# Edits to a nanobody directed at a bacterial quinol monooxygenase

The target was a bacterial quinol monooxygenase.

Target sequence: MKKETIFNLAILEAKAGQQDQLRDALRALVPFTRQEAGCLDYTLFELADKPGTFYMRESFRDQAALDAHFRMPYFKAFEKRFDELLARPLQLVGLKEVP

Starting nanobody sequence: EVQLVESGGGLVQPGGSLRLSCAASGRTLSSFSMAWYRQAPGKGRELVAGINQSGSTVYADSVKGRFTISRDNAKNTLYLQMNSLRPEDTAVYYCAASELYLTSRRGYSPSYMAYWGQGTLVTVSS

Here is the predicted structure of the unmutated complex.
């Protein structure tokens, strides 16, 4: 069993006309996610030159913590709105820290 | 780099069962939307089943109720349990992975898959 910190960048692009709704949905995730015992970072950014496109910088204690995050009721509720809110599938980019 | 290797294919009689495995190396399977596709002779690849990062699953209508997709994160392995097999299920079965978070059957386009296995042949014949 490998216990390595998981670093991800999630990239979300709103459908035309859904930018505010996506922003609100993402903002609502932040306090719940930051209360998860395994969450180390969960910070929402909106691209300065592309309003309606968001980056979530996130890190979790290990893979089990990330898996638990995806199973949370608030995240599952958000997932059900992806077709409504997103112009294209959420991209989840795995990262390695460069010390 | 992610590598996917399928196994468990073979010859089986109608009504029989097989379990396909897809062993992954490189990155953890739960980081991807994973899927099984199949390709019968002379046909295009079609989605069989998908499982996304949250564990949500989708199935083709033709396999629903007979096939079950699952994964074991500790073994970094994706499975397809195939029950009540029919001659129409004869195909090469491919494991595939996407970094995209997919949520609908229509969203599991083969063009979204970044990584593919080599395939494993399943033949259903009496």
């Amino acid at each position: 069993m490998k216990k390595e910190t998981i670093f991800n960048l999630a990239i979300l692009e709103a459908k035309a006309g859904q930018q505010d709704q996506l922003r609100d949905a993402l903002r609502a995730l932040v306090p719940f996610t930051r209360q998860e015992a395994g969450c180390l970072d969960y910070t929402l950014f909106e691209l300065a030159d592309k309003p309606g496109t968001f980056y979530m910088r996130e890190s979790f204690r290990d893979q089990a913590a990330l898996d638990a995050h995806f199973r949370m009721p608030y995240f599952k509720a958000f997932e059900k709105r992806f077709d409504e809110l997103l112009a294209r599938p959420l991209q989840l980019v795995g990262l390695k820290e460069v010390p | 780099e992610v590598q996917l290797v399928e196994s468990g294919g073979g010859l089986v009689q109608p009504g029989g069962s097989l379990r396909l495995s897809c062993a992954a190396s490189g990155r953890t399977l739960s980081s991807f939307s994973m899927a099984w596709y199949r390709q019968a002779p002379g046909k295009g690849r079609e989605l069989v089943a998908g499982i996304n990062q949250s564990g949500s699953t989708v199935y083709a209508d033709s396999v629903k109720g007979r096939f079950t997709i699952s994964r074991d994160n500790a073994k970094n392995t994706l499975y397809l349990q195939m029950n009540s097999l029919r001659p129409e299920d004869t195909a090469v079965y491919y494991c595939a992975a996407s970094e995209l978070y997919l949520t609908s059957r229509r969203g599991y386009s083969p063009s979204y898959m970044a990584y593919w296995g080599q395939g494993t042949l399943v033949t259903v014949s009496s």

All structures and binding outcomes described here were computed, and none was measured.

(1) The T28D candidate seemed, in the predictions, to bind about as strongly as the starting design. Thr28, in the binder's CDR1 loop, only grazed target Gln63, and aspartate made no lasting contact. There was probably little to lose at this position, and the edit was not kept.

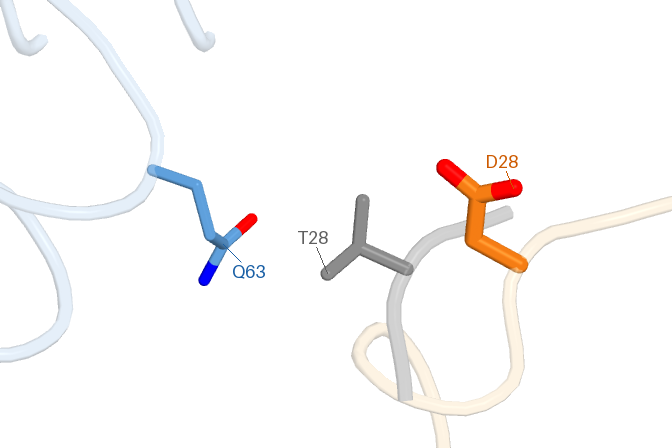
T28D near target Gln63, with the old side chain in gray, the new one in orange and the target residue in blue. Each close-up shows one of several predicted models, with close polar atoms joined by dashes; the description keeps to bonds found in a majority of the models.

(2) E99W/Y101V, in CDR3, was classified as sharply reducing predicted affinity relative to the start. Binder Glu99 and Tyr101 had formed main-chain hydrogen bonds with the backbone of target Leu92 and Leu90, respectively. The tyrosine had also lain against target Phe70, Phe75, Glu79, Phe82 and Leu90 and hydrogen-bonded to Glu79. The candidate could not be placed reliably on the target. Valine may be too small for this aromatic pocket, although either edit could have been responsible.

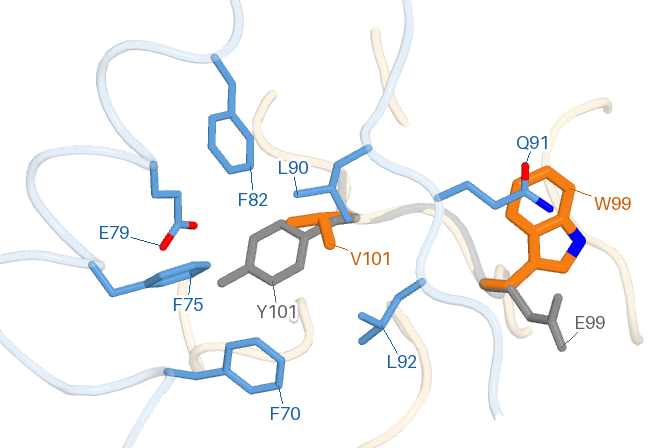
E99W/Y101V laid onto the earlier pose, with target Phe70, Phe75, Phe82, Leu90 and Leu92.

(3) The S30G/S54F candidate was predicted to associate far less readily than the start. Glycine removed a CDR1 hydrogen bond to target Gln63. In CDR2, Ser54 had touched target Phe70, whereas phenylalanine also reached Leu66, Asp67 and Leu92. However, binder Gln53 lost contact with target Phe70, and binder Tyr101 with target Phe75, suggesting that the new ring gained its contacts at the expense of existing ones.

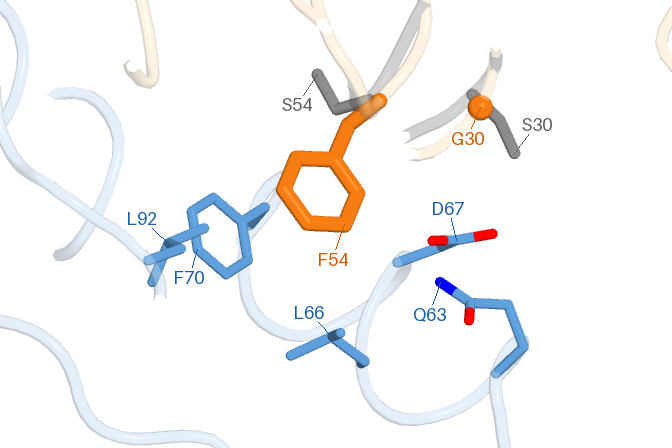
S30G/S54F near target Gln63, Leu66, Asp67, Phe70 and Leu92, with the old binder laid onto the new pose.

(4) With Y101P/T103L, the binder's engagement was expected to be severely impaired compared with the start. Binder Thr103 had rested on target Glu79 and Phe82, beside the tyrosine's pocket, and no dependable binding mode emerged for the candidate. Proline lacks both an aromatic ring and a backbone amide hydrogen, so it plausibly disrupted packing and backbone pairing, though its effect was not separated from the leucine's.

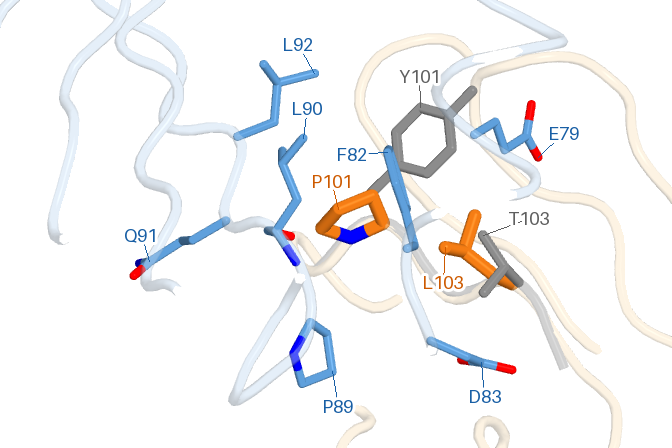
Y101P/T103L laid onto the earlier pose, with target Glu79, Phe82 and Pro89 to Leu92.

(5) The S56D/L102Q candidate appeared in the modelling to bind less strongly than the start. Ser56 in CDR2 had only brushed target Lys76. Aspartate formed a salt bridge with that lysine but also approached the like charge of target Glu79. Binder Gln102 kept the leucine's contact with target Pro89. Charge repulsion, or a more polar partner for the proline ring, may have outweighed the salt bridge.

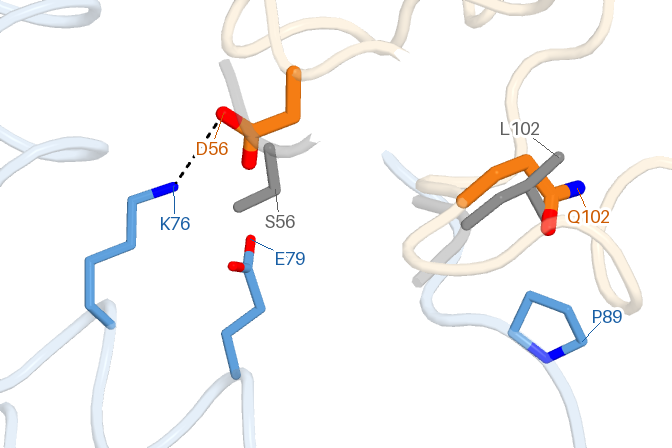
S56D/L102Q with target Lys76, Glu79 and Pro89.

(6) E99L fell in the strongly affinity-reducing class when its prediction was compared with the start. The binder shifted, and its Leu99 lay against target Glu79 and Phe82 instead of pairing with the backbone of target Leu92. Leucine could in principle make the same main-chain bond, so the glutamate side chain may have helped indirectly, by keeping CDR3 in register.

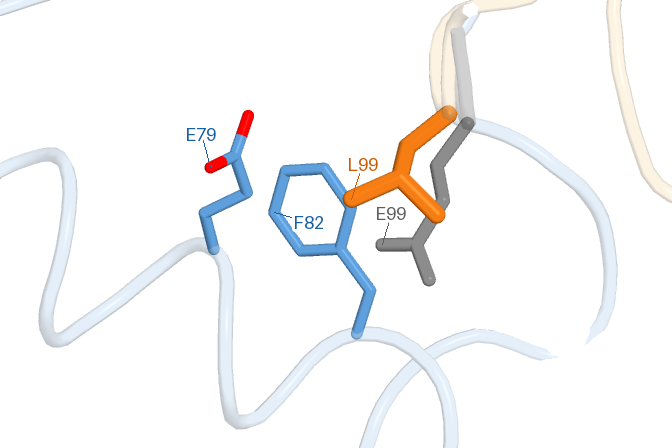
E99L near target Glu79 and Phe82, with the old binder laid onto the new pose.

(7) The S54R/Y101H candidate was computed to associate much less readily than the start. Both original binder residues had touched target Phe70, but the new complex was too uncertain to assign contacts. Histidine is smaller and more polar than tyrosine and may suit the phenylalanine-lined pocket poorly. The long, charged arginine could also have contributed.

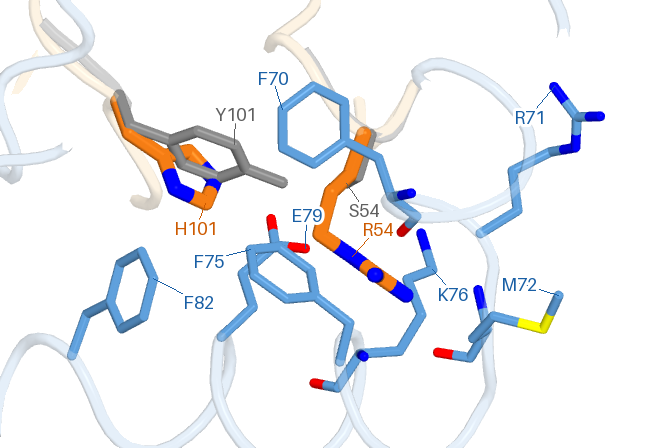
S54R/Y101H laid onto the earlier pose, with target Phe70, Arg71, Phe75, Lys76, Glu79 and Phe82.

(8) When the binder took on S54N/Y101K, its predicted engagement fell far below that of the start. The original contacts around target Phe70 again gave way to an unresolved placement. Lysine might pair with target Glu79, but burying its charge among aromatic rings would probably be costly. The asparagine's share was unknown.

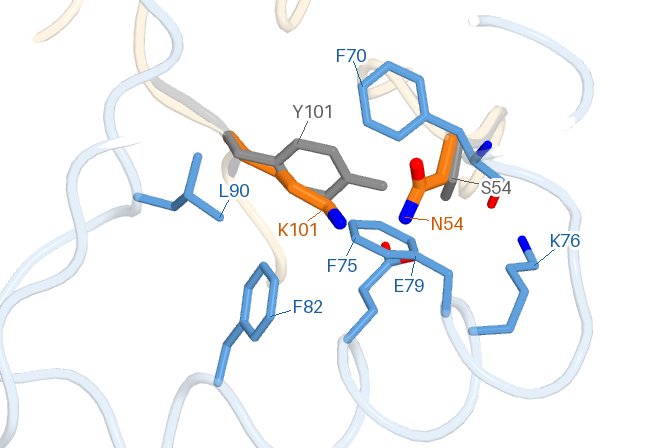
S54N/Y101K laid onto the earlier pose, with target Phe70, Phe75, Lys76, Glu79, Phe82 and Leu90.

(9) The T103N candidate looked like neither a better nor a worse predicted binder than the start. Asparagine kept the threonine's contact with target Glu79 but lost the one with Phe82, which suggested that the latter contributed little. The starting sequence remained the best design so far.

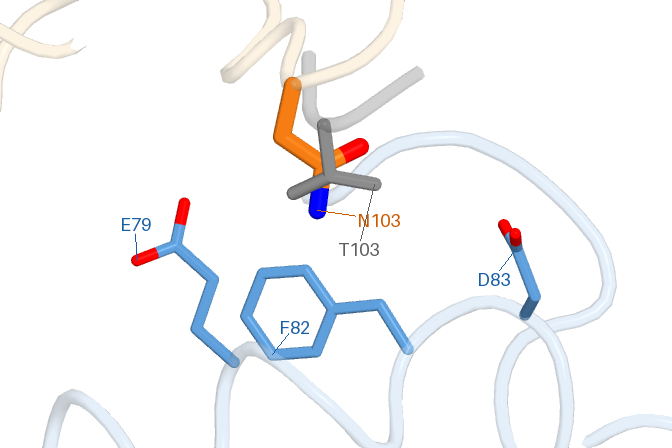
T103N with target Glu79, Phe82 and Asp83.

(10) The Y101F candidate seemed, as modelled, to bind more strongly than the start. Removing the hydroxyl cost the hydrogen bond to target Glu79, but the ring kept its pocket contacts and the main chain still paired with target Leu90. Binder Ser54 also gained a backbone hydrogen bond to target Lys76. The largely nonpolar pocket may not have repaid the cost of stripping water from the hydroxyl. This candidate became the best design so far.

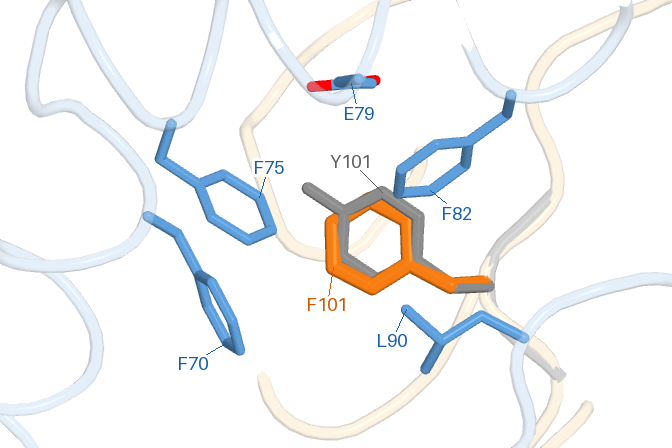
Y101F with target Phe70, Phe75, Glu79, Phe82 and Leu90.

(11) E99R/L100F was classed as greatly reducing computed affinity relative to the Y101F design. The binder sat differently, with its Arg99 against target Glu79 and Phe82 and no longer paired with target Leu92. Binder Leu100 had covered target Pro89 and Gln91, whereas Phe100 entered the aromatic pocket previously occupied by binder Phe101. The loop appeared to have lost its register, and neither edit was kept.

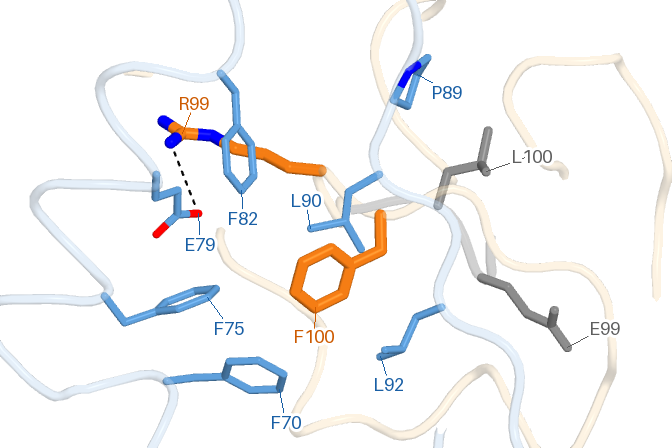
E99R/L100F with target Phe70, Phe75, Glu79, Phe82, Pro89, Leu90 and Leu92.

(12) The R27M/Y112M candidate was predicted to associate about as readily as the best design so far. Arg27 in CDR1 had skimmed target Gly94, and Tyr112 in CDR3 had leaned on target Pro89. Neither methionine held a stable contact, and binder framework residue Asn73 lost a hydrogen bond to target Asp67. These interactions seemed dispensable here, and the best design so far was unchanged.

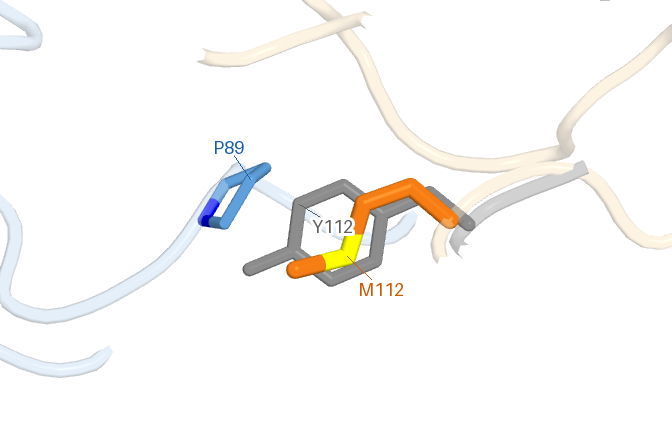
Y112M with target Pro89.

(13) With S30D/S56Y, engagement was expected to be much weaker than for the best design so far. In that design, binder Ser30 hydrogen-bonded to target Gln63 and Asp67, and binder Ser56 to target Lys76 and Glu79. The new aspartate retained the Gln63 bond but sat close to the negative Asp67, while the tyrosine hardly reached Glu79. Binder Ser54 also lost its bond to target Lys76. Repulsion and lost hydrogen bonds could both have contributed.

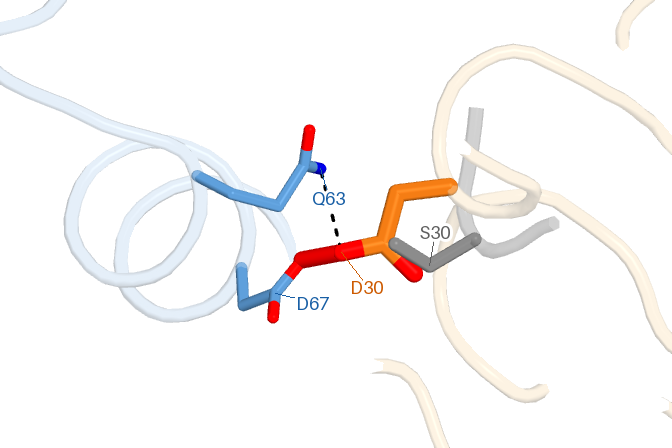
S30D with target Gln63 and Asp67.

(14) The S56R/L102W candidate looked like a better predicted binder than the best design so far. Binder Leu102 had touched only target Pro89, whereas tryptophan also spread over Phe82, Asp83, Leu86 and Arg88. Binder Arg56 gave up the serine's hydrogen bonds and only grazed target Glu79. Among other changes, binder Ser31 gained a bond to target Asn8 and binder Gln53 reached target Leu92, while binder Tyr112 left target Pro89. Broader packing may have helped, but neither edit was tested alone. Both were carried forward.

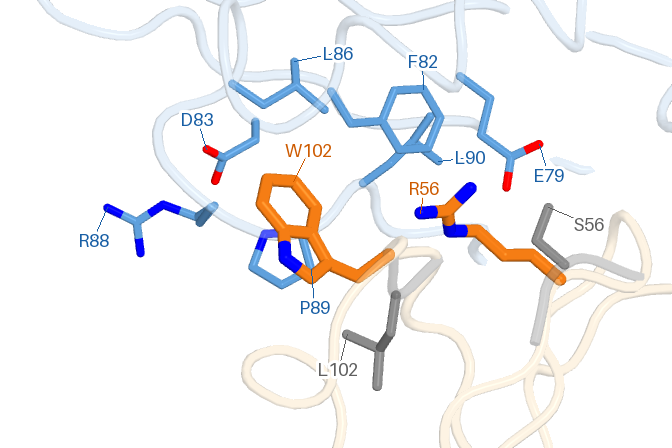
S56R/L102W with target Glu79, Phe82, Asp83, Leu86, Arg88 and Pro89.

(15) E99D/F101W was classified as affinity-reducing in the predictions, relative to the new best design so far. Binder Asp99 kept the backbone pairing with target Leu92 and bonded to Gln91, but lacked the glutamate's packing against Leu92 and its bond to the target Gly94 backbone. Binder Trp101 stayed in the pocket, adding contact with target Leu92 and a hydrogen bond to Glu79. Binder Gln53, Leu100 and Trp102 lost contact with target Leu92, Pro89 and Phe82, respectively. The larger ring or shorter acid may have displaced these neighbours.

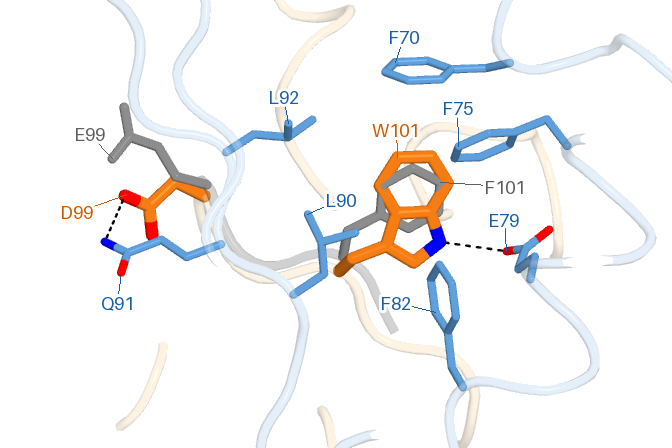
E99D/F101W with target Phe70, Phe75, Glu79, Phe82 and Leu90 to Leu92.

(16) The S30L/E99W candidate was modelled as associating far less readily than the best design so far. Binder Leu30 lost the serine's hydrogen bond to target Asp67 and found no steady partner. The binding mode changed, with binder Trp99 lying on target Glu79, Phe82 and Asp83, away from Leu92. Leucine and arginine at position 99 had moved similarly, again suggesting a loss of CDR3 register.

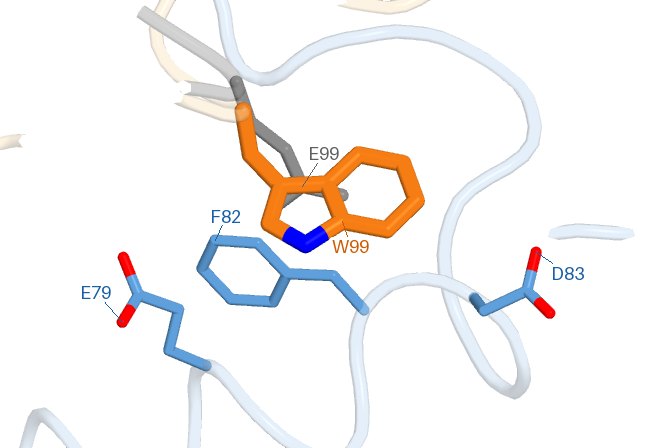
E99W near target Glu79, Phe82 and Asp83, with the old binder laid onto the new pose.

(17) Once the binder carried Q53S, its engagement was predicted to be greatly impaired relative to the best design so far. Gln53 in CDR2 had spanned target Phe70 and Leu92, and the serine candidate had no reliable placement. Although glutamine is polar, its methylene groups can pack against nonpolar residues, and serine was probably too short to do the same.

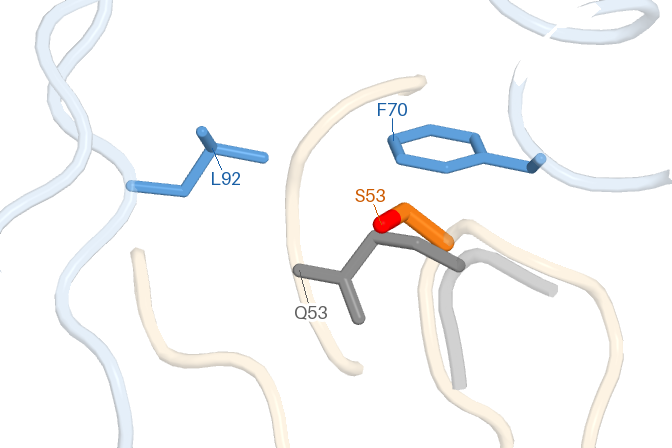
Q53S with target Phe70 and Leu92.

(18) The L100F/W102L candidate looked, by prediction, like a better binder than the best design so far. Binder Phe100 covered target Pro89 and Gln91 as leucine had, without the move into the pocket seen alongside E99R. Restoring binder Leu102 narrowed that position's contacts to target Pro89. Binder Thr28, Ser30 and Tyr112 gained packing against target Ile6, Leu66 and Pro89, respectively, although hydrogen bonds to target Gln63 and Lys76 were lost. An aromatic ring against proline may have been favourable, but the contacts did not fully explain the gain. Both edits were kept.

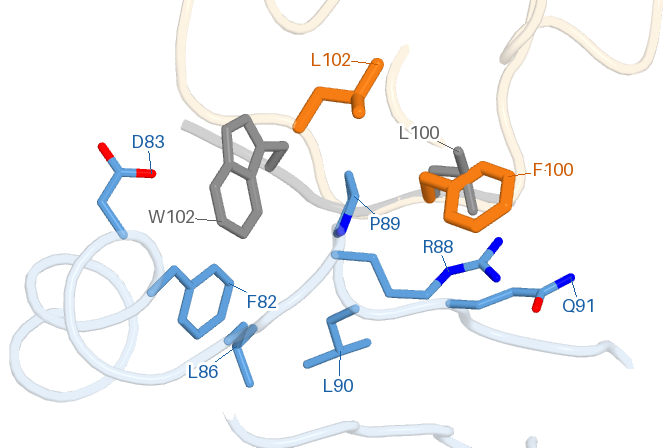
L100F/W102L with target Phe82, Asp83, Leu86, Arg88, Pro89 and Gln91.

Candidate 18 was the best overall. It differed from the start by S56R/L100F/Y101F and was predicted to bind far better, with a confidently modelled interface.

Final sequence: EVQLVESGGGLVQPGGSLRLSCAASGRTLSSFSMAWYRQAPGKGRELVAGINQSGRTVYADSVKGRFTISRDNAKNTLYLQMNSLRPEDTAVYYCAASEFFLTSRRGYSPSYMAYWGQGTLVTVSS

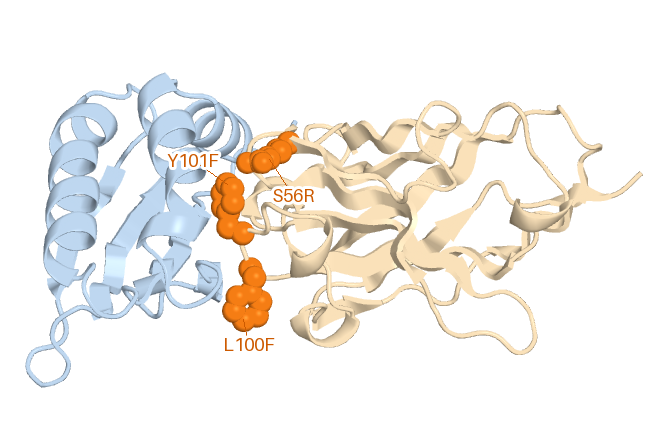
The final complex, with the target in pale blue, the binder in pale orange and the side chains that differ from the start as orange spheres.

Overall, the predictions favored a CDR3 whose residues 99 and 101 paired with the backbone of target Leu92 and Leu90. Binder position 101 was best served by phenylalanine, filling the pocket lined by target Phe70, Phe75 and Phe82, and this was the only gain traced to a single edit. Glutamate was favored at binder position 99 and glutamine over serine at 53. The best design also placed nonpolar Phe100 and Leu102 against target Pro89, kept small polar serines at binder positions 30 and 54, and carried Arg56, whose own contribution was unresolved. Binder positions 27, 28, 103 and 112 tolerated the edits tried.

The predictions disfavored candidates with leucine, tryptophan or arginine at binder position 99, or with valine, proline, histidine or lysine at 101. They also disfavored the E99D/F101W pair and candidates that placed new acids near target Asp67 or Glu79. Most of these edits were tested in pairs, so their individual costs remained inferences.